Q: What is the target?

A: It is the amidotransferase component of para-aminobenzoate synthase from Bacillota.

Q: Here is its sequence: MHKLIGITADVFFTPSSVINENHADFVPRDAVNAVLATGGIPVSLPHLPADQVDGLLSRLDGIIFTGGPDIDPTLFGEDPVPALGLTYRPRDLFEVALAQHAVAQHIPILGICRGMQIINVALGGTLYQDLATQYPSDYRIQHHQHAPGNLPTHHVTVSPSALQRAVGAHPFVNSRHHQAIKTPAPGVRVVARANDGVIEGIETPNVNVQGVQWHPENMWAEDPRQRALFQAFVDRLK

The starting binder is this nanobody: QVQLVESGGGLVQAGGSLRLSCAASGSISNIFLRGWYRQAPGKQRELVAAILLTGRINYADSVKGRFTLSRDNAKNTVYLQMNSLKPEDTAVYYCNVRAERGYWGQGTQVTVSS

Predicted structure:
Amino acid sequence: MHKLIGITADVFFTPSSVINENHADFVPRDAVNAVLATGGIPVSLPHLPADQVDGLLSRLDGIIFTGGPDIDPTLFGEDPVPALGLTYRPRDLFEVALAQHAVAQHIPILGICRGMQIINVALGGTLYQDLATQYPSDYRIQHHQHAPGNLPTHHVTVSPSALQRAVGAHPFVNSRHHQAIKTPAPGVRVVARANDGVIEGIETPNVNVQGVQWHPENMWAEDPRQRALFQAFVDRLK
Amino acid sequence: QVQLVESGGGLVQAGGSLRLSCAASGSISNIFLRGWYRQAPGKQRELVAAILLTGRINYADSVKGRFTLSRDNAKNTVYLQMNSLKPEDTAVYYCNVRAERGYWGQGTQVTVSS
């Protein structure tokens, strides 16, 4: 039986000459194709009220949390810094509930970029709202790259973990973020870091939670290690 | 305005116990996390223990088996029972509540002497 994998939607606010909607939920094509390529059935998850989450989860085998806008820092008790970008609280609250309930029900979750960050917040962690102004390091790399989305631009060191078994110890990855995990949630292990020490990967010991800060969905078609990340996720589903 | 009121901190010898409590002074809707964080001088604030919307409780590895988080819903209060205290547990302990916004308490000092 094929596995049903929920993919959390991003939000669209900009009308175009073709799209006559001012507000819509959408999922990235590259994430859909990654699920298809690894034998799963992708299902788009629009932003629902928190009390609908259990009904949704009863029908899913796994969940991928996708990238998107900045996470609202008021959720972890911080005032917004001047560099904070667009936030969308309804998605944040939906994804917090989704992550907590999926973990409680042992439904595997994979966080990508923002998706890793919202899972961390849902479980009690905090974020740097903006690396450029807040990250305390003498050595810094550019994490909000202007390069094409499929282009790897920096190395990540991955410690022994399920993540390392999939992507290796020193993958070369893309990067498109300015927020990052500051304090990891309890029970979440940091398993990958960039050369400046920025957290690039997390997982729980039972691998029910796994997350990466880069965008493997934009690289998997040409990089078998990034494909292996999605395949390992699908193989963990019951 | 809603305030988080912490109590139960103090000075204790190594091996001793303390019980921290945190009560909200008013109503907070749609809480998805209640927890305790701590910060030692010169270190980043770290999560100690948290109870989630589902009732699941997460503990930091450094305190697992020694600390117990519990709640009293009738009193709108969470407790942190800290047993087998070590000097490295010395820190300011902060209550945190997360909902559509986050709230922090003022902190309570815990000092564990050797």
């Amino acid at each position: 039986m094929h596995k049903l994998i929920g993919i959390t939607a991003d939000v669209f606010f900009t009308p175009s000459s073709v799209i006559n909607e001012n507000h819509a939920d959408f999922v990235p094509r590259d994430a859909v194709n990654a699920v298809l390529a690894t034998g799963g059935i992708p299902v788009s998850l629009p932003h629902l009220p928190a009390d609908q989450v259990d009904g949704l989860l009863s029908r899913l085998d796994g969940i991928i949390f996708t990238g998107g806008p900045d996470i609202d820092p008021t959720l972890f008790g911080e005032d917004p810094v001047p560099a904070l970008g667009l936030t969308y609280r309804p998605r944040d609250l939906f994804e917090v509930a989704l992550a907590q309930h999926a973990v409680a029900q042992h439904i595997p979750i994979l966080g990508i970029c923002r998706g890793m960050q919202i899972i961390n917040v849902a479980l009690g962690g905090t974020l740097y709202q903006d690396l450029a102004t807040q990250y305390p390091s003498d050595y810094r790399i550019q994490h909000h790259q202007h390069a094409p989305g499929n282009l790897p631009t920096h190395h990540v060191t991955v410690s022994p973990s399920a993540l390392q078994r999939a992507v290796g110890a020193h993958p070369f990855v893309n990067s498109r973020h300015h927020q990052a995990i500051k304090t990891p949630a309890p029970g979440v292990r940091v398993v990958a870091r960039a050369n400046d020490g920025v957290i690039e990967g997390i997982e729980t010991p039972n691998v029910n939670v796994q997350g990466v800060q880069w965008h493997p969905e934009n690289m998997w078609a040409e990089d078998p290690r990034q494909r292996a990340l999605f395949q390992a996720f699908v193989d963990r589903l019951k | 305005q809603v305030q988080l009121v912490e109590s139960g901190g103090g000075l204790v010898q190594a091996g001793g116990s303390l019980r921290l409590s945190c009560a909200a002074s008013g109503s907070i809707s749609n809480i998805f996390l209640r927890g305790w964080y701590r910060q030692a001088p010169g270190k980043q604030r770290e999560l100690v223990a948290a109870i989630l919307l589902t009732g699941r409780i997460n503990y930091a590895d450094s305190v697992k088996g020694r600390f117990t988080l519990s709640r009293d819903n009738a009193k709108n209060t969470v407790y942190l029972q800290m047993n087998s205290l070590k000097p490295e547990d010395t820190a300011v302990y902060y209550c945190n509540v997360r909902a559509e916004r986050g709230y922090w308490g003022q902190g309570t000092q815990v000092t564990v002497s050797s």

Where does it sit?

A: With residues numbered sequentially along each chain, the site includes the target's helical Leu75, Phe76, Val96 and Gln100, a helix end and loop from Val121 to Gly125, and Pro186 in another loop. The nanobody meets it with its CDR loops and framework. Structures and outcomes alike are computed predictions, not measurements.

Q: What happens with F32R/R98M/G102L?

A: This candidate is a far poorer predicted binder than the start, which stays the template, the best design so far. In the template, CDR1's Phe32 rests against target Val96 and Gln100. In CDR3, Arg98 hydrogen-bonds to the target backbone at Val121, Gly124 and Gly125, and Gly102 to that of Thr74. Methionine cannot replace arginine's bonds, but with no reliable pose, no single swap can be blamed.

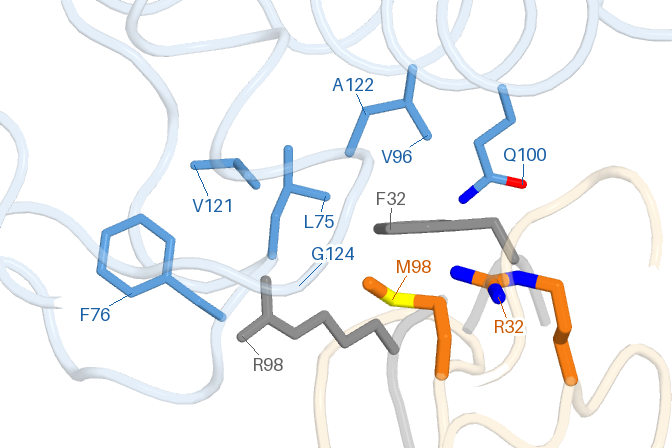
R98M and F32R are overlaid on the earlier pose, with old side chains gray, new ones orange and target residues, including Phe76, Val96 and Gln100, blue. The close-ups each come from a single predicted structure, whose polar contacts are dashed; the discussion ignores those that don't recur across predictions.

Q: How about F32W/R56I/R101E?

A: It is a better predicted binder and becomes the template. Binder Trp32 keeps the contact with target Val96 and a backbone bond to Gln100, while trading packing against Gln100 for Leu75, Val121 and Ala122. The larger ring plausibly fills this nonpolar patch better. CDR2's Ile56 meets target Ala104, whereas arginine only grazed Val103. CDR3's position 101 stays peripheral. Binder Leu52 also gains target Leu123, and binder Glu100 loses Leu93. The swaps' contributions cannot be separated.

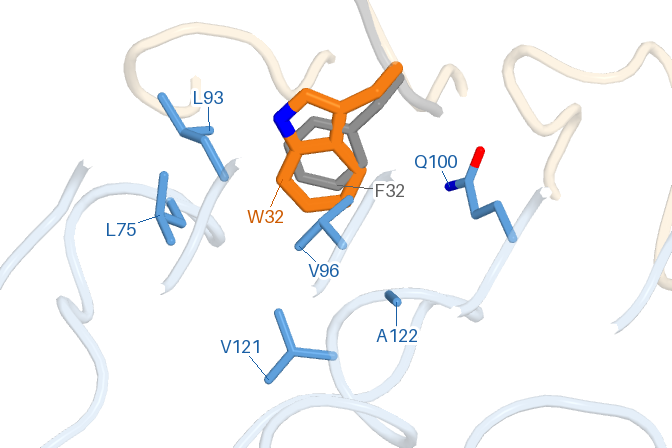
F32W is shown among target Leu75, Val96, Gln100, Val121 and Ala122.

Q: And L53M/N58G?

A: That gives a much poorer predicted binder, with no dependable placement. In the template's CDR2, Leu53 bonds through its backbone to target Gln100, and Asn58 lies against target Pro186. Glycine removes the latter side chain and may loosen the loop, though methionine could also contribute.

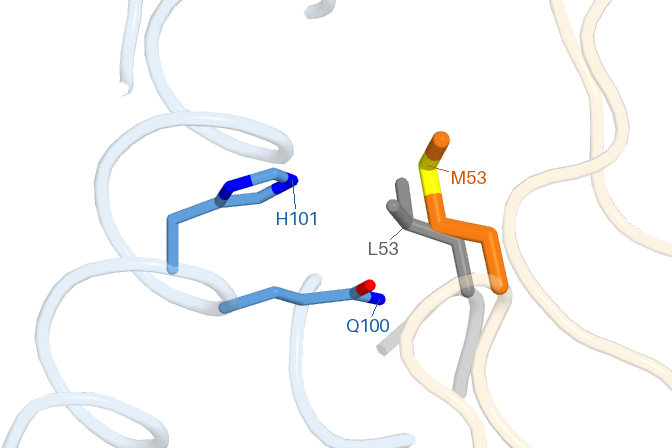
L53M is laid onto the earlier pose beside target Gln100 and His101.

Q: What does Y59L/R98G/E100Y do?

A: It makes a far poorer predicted binder, whose position is uncertain. Glycine removes the binder's Arg98 side chain, which both bonds to the target backbone and presses against Leu75, Phe76 and Gly124. That seems the likeliest cost, since binder Tyr59 only brushes target Pro186, and binder Glu100 bonds to target Arg89 through its backbone.

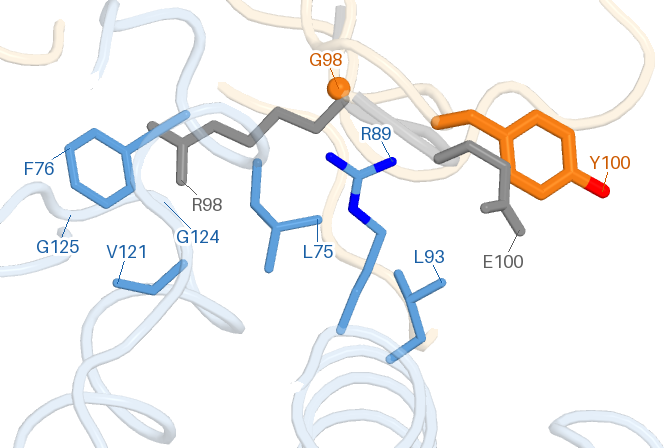
R98G and E100Y are overlaid on the earlier pose near target Phe76, Arg89 and Gly124.

Q: How does T54F/G102S fare?

A: It is a much poorer predicted binder. CDR2's Thr54 fits against target Gln100, His101 and Ala104, while phenylalanine keeps only His101 and Ala104. Binder Ser102 still bonds to target Thr74, but no longer backbone to backbone. Binder Glu100 regains target Leu93, yet binder Leu52 loses Gln100 and framework Trp104 loses its bond to the target's Phe76 backbone. Added bulk at either position may unsettle the fit.

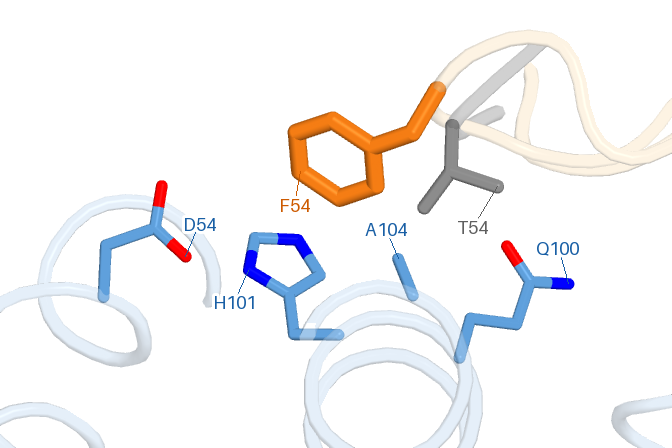
T54F is shown with target Gln100, His101 and Ala104.

Q: What about L52Y/L53S?

A: This is a better predicted binder, and both CDR2 swaps carry forward. Tyr52 keeps leucine's contacts with target Gln100 and Leu123 and adds a hydrogen bond to the Leu123 backbone. Binder Ser53 keeps its backbone bond to Gln100 and adds a side-chain bond. Both hydroxyls find polar partners without sacrificing packing, which may explain the gain.

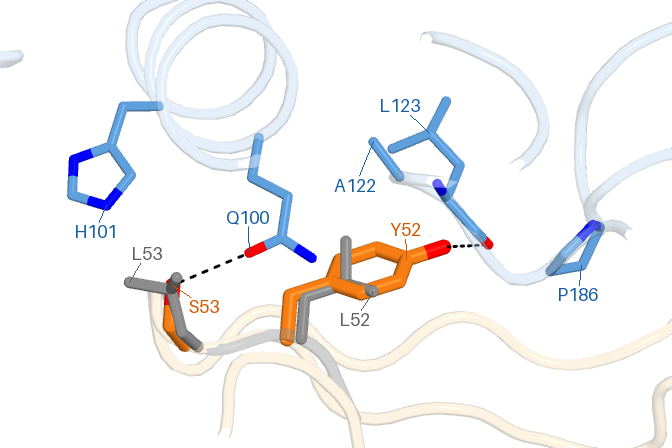
L52Y and L53S appear beside target Gln100, His101 and Leu123.

Q: And Y52E/A99V?

A: The candidate is a far poorer predicted binder and has no trustworthy pose. Glutamate replaces the binder's Tyr52 ring with a charge beside target Leu123, probably a bad match for a nonpolar side chain and a backbone carbonyl. CDR3's Ala99 only skims target Leu75 and Leu93, so valine's part is unclear.

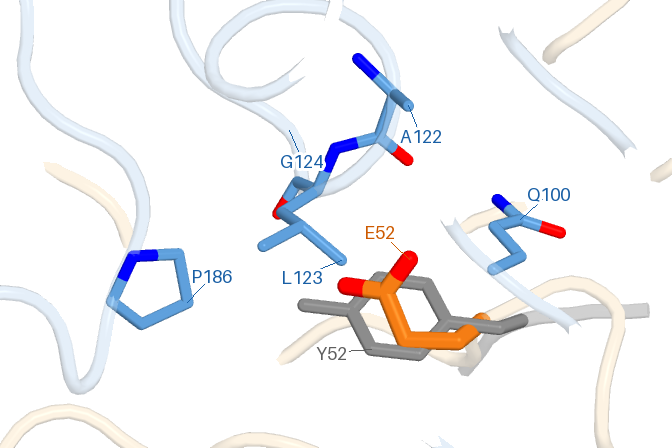
Y52E is laid onto the earlier pose near target Gln100, Leu123 and Pro186.

Q: What comes of Y52L/R98F?

A: A much poorer predicted binder results, without a settled pose. Leucine gives up Tyr52's bond to target Leu123, but earlier templates accommodate it. Suspicion therefore falls on binder Phe98, whose ring cannot donate arginine's hydrogen bonds to the target backbone.

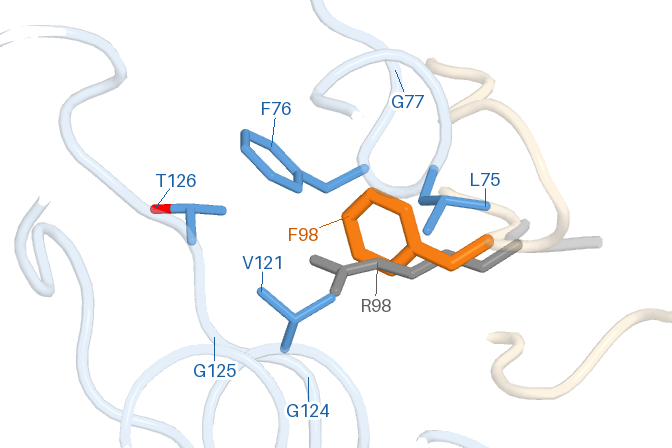
R98F is overlaid on the earlier pose among target Phe76, Val121, Gly124 and Gly125.

Q: How about L33K/G102N?

A: It is a far poorer predicted binder, and its contacts cannot be assigned reliably. CDR1's Leu33 lightly touches target Gln100 and Ala122 to Gly124, where lysine might bury a charge. Asparagine might instead disturb binder Gly102's backbone pairing with target Thr74.

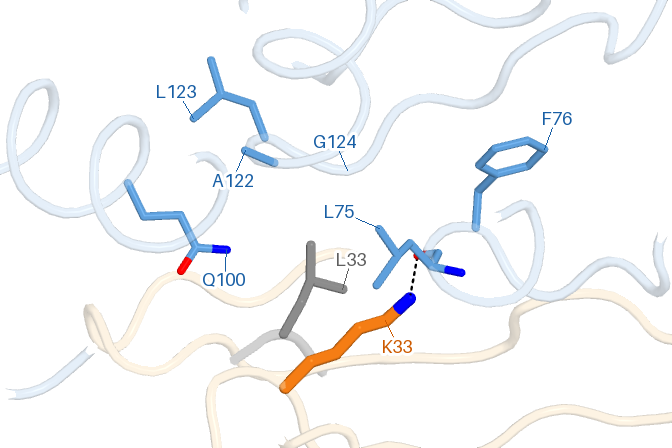
L33K is shown with target Gln100, Ala122, Leu123 and Gly124.

Q: What happens with A99N/Y103G?

A: These CDR3 swaps give a much poorer predicted binder with no clear placement. Ala99 has only glancing contact with target Leu75 and Leu93, as Tyr103 has with target Gly77, so the contacts do not explain the drop. A change in loop shape is possible.

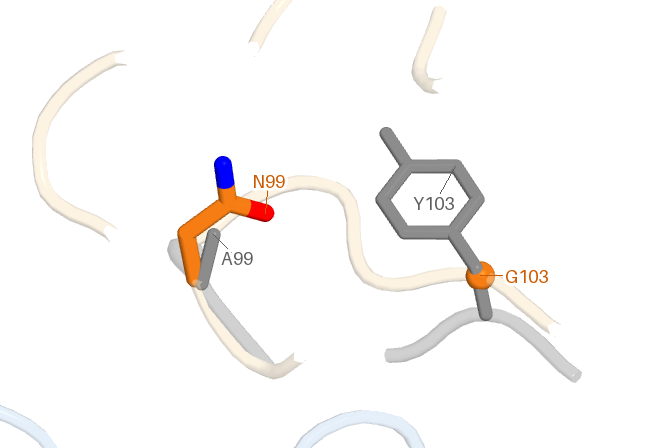
A99N and Y103G are shown with no target residue near enough to draw.

Q: And Y52E/R98K/Y103R?

A: This one is a far poorer predicted binder, lacking a reliable pose. Lysine keeps binder Arg98's charge but not the flat, branched group that bonds across the target backbone. However, the binder also loses Tyr52's contacts with target Gln100 and Leu123, and peripheral Tyr103 changes too, so lysine is not judged alone.

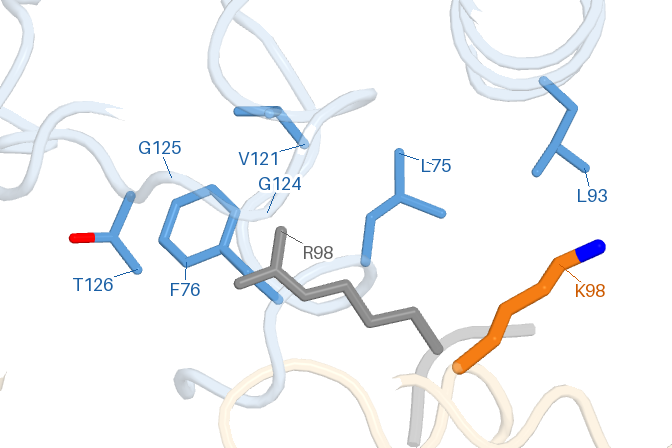
R98K is laid onto the earlier pose near target Phe76, Val121, Gly124 and Gly125.

Q: What does R98E/Y103T do?

A: It yields a much poorer predicted binder, and the pose shifts. Binder Glu98 touches only target Gly124, without arginine's bonds, and binder Thr103 makes no lasting contact. Binder Trp32 loses target Val96 and its Gln100 bond, and framework Tyr37 loses its bond to target Gly124. New contacts with target Ala97, Pro186 and Arg189 do not compensate. The carbonyl oxygens at a helix end probably disfavor a negative charge.

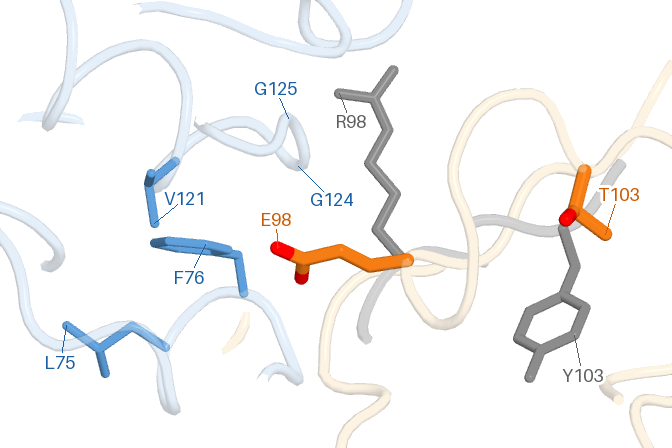
R98E and Y103T are shown with the old binder laid onto the new pose, near target Phe76, Val121 and Gly124.

Q: How does S53D/R98G/A99V fare?

A: It is a far poorer predicted binder that cannot be placed with confidence. The binder loses Arg98's side chain and the Ser53 hydroxyl that bonds to target Gln100, while marginal Ala99 grows bulkier. The missing arginine is a plausible cause, though it is not isolated.

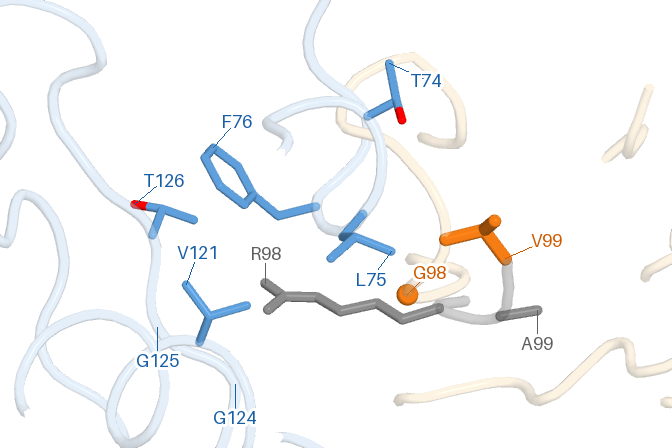
R98G and A99V are overlaid on the earlier pose by target Leu75, Phe76 and Gly124.

Q: What about L33F/R98S?

A: The pair makes a much poorer predicted binder, with an unresolved pose. Serine seems too short to span from target Phe76 to the Val121 backbone as binder Arg98 does. That loss could mask whatever phenylalanine does in place of the loosely engaged binder Leu33.

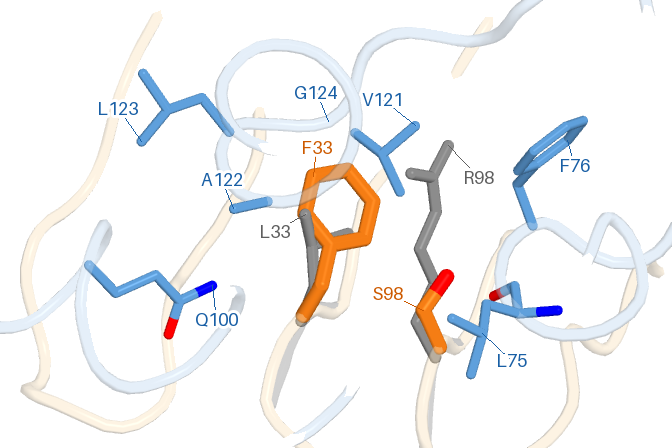
R98S and L33F are laid onto the earlier pose near target Phe76, Val121, Leu123 and Gly124.

Q: And L33F/E101R?

A: This candidate is a better predicted binder and becomes the template. Binder Phe33 settles against target Leu123 and Gly124, which leucine only brushed, suggesting that the ring fills spare room. Binder position 101 returns to arginine, exchanging packing against target Thr74 for light contacts, and binder Glu100 regains its backbone bond to target Arg89. Either swap may help, but the result points to R98S as the previous candidate's problem.

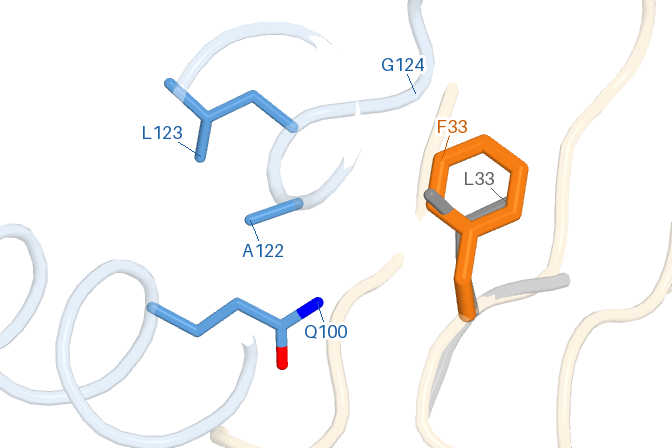
L33F is shown with target Gln100, Ala122, Leu123 and Gly124.

Q: What happens with F33P/T54S?

A: It is a far poorer predicted binder, with no convincing pose. Proline removes the binder's ring from target Leu123 and Gly124 and may distort CDR1. Serine drops a methyl group from binder Thr54, which sits against target Gln100, His101 and Ala104. Either could matter.

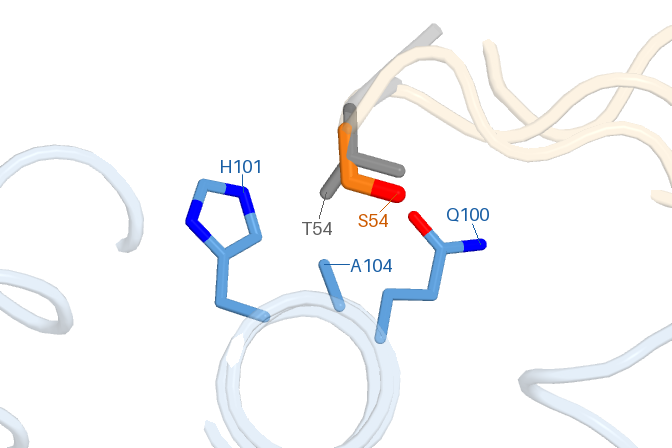
T54S is overlaid on the earlier pose beside target Gln100, His101 and Ala104.

Q: Which design is best overall?

A: The one carrying F32W/L33F/L52Y/L53S/R56I is a far better predicted binder than the start, with a confidently modelled interface. Its sequence is: QVQLVESGGGLVQAGGSLRLSCAASGSISNIWFRGWYRQAPGKQRELVAAIYSTGIINYADSVKGRFTLSRDNAKNTVYLQMNSLKPEDTAVYYCNVRAERGYWGQGTQVTVSS

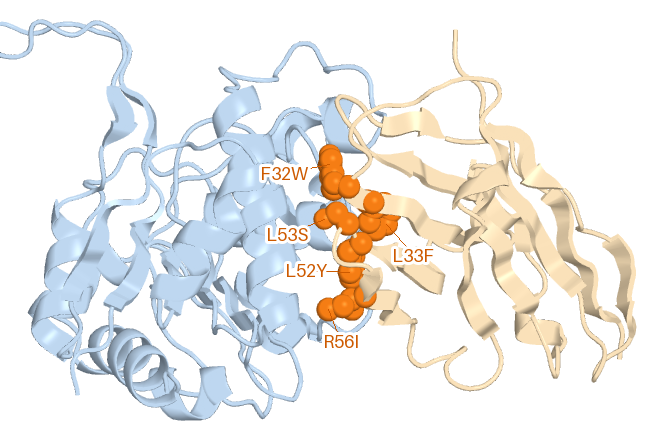
The whole final complex has the target in pale blue, the binder in pale orange and side chains that differ from the start as orange spheres.

Q: What does this target want from a binder?

A: The predictions favor arginine at binder position 98, bonding to the target backbone at Val121, Gly124 and Gly125. Every candidate replacing it fares far worse, though always with other swaps present. They also favor binder aromatics: Trp32 against target Leu75, Val96 and Ala122, Phe33 against target Leu123 and Gly124, and Tyr52 both packing and bonding at target Leu123.

Along the target helix from Gln100 to Ala104, they favor the binder's small, polar Ser53 and Thr54 and nonpolar Ile56. Binder Asn58 and Gly102, with framework Tyr37, Arg45, Leu47 and Trp104, keep their starting contacts.

On the evidence of combined swaps, the predictions discourage charges at binder positions 32, 33 and 52, proline at 33, a bulky ring at 54, any side chain at 102, and replacing Ala99 or Tyr103 merely because they make little contact.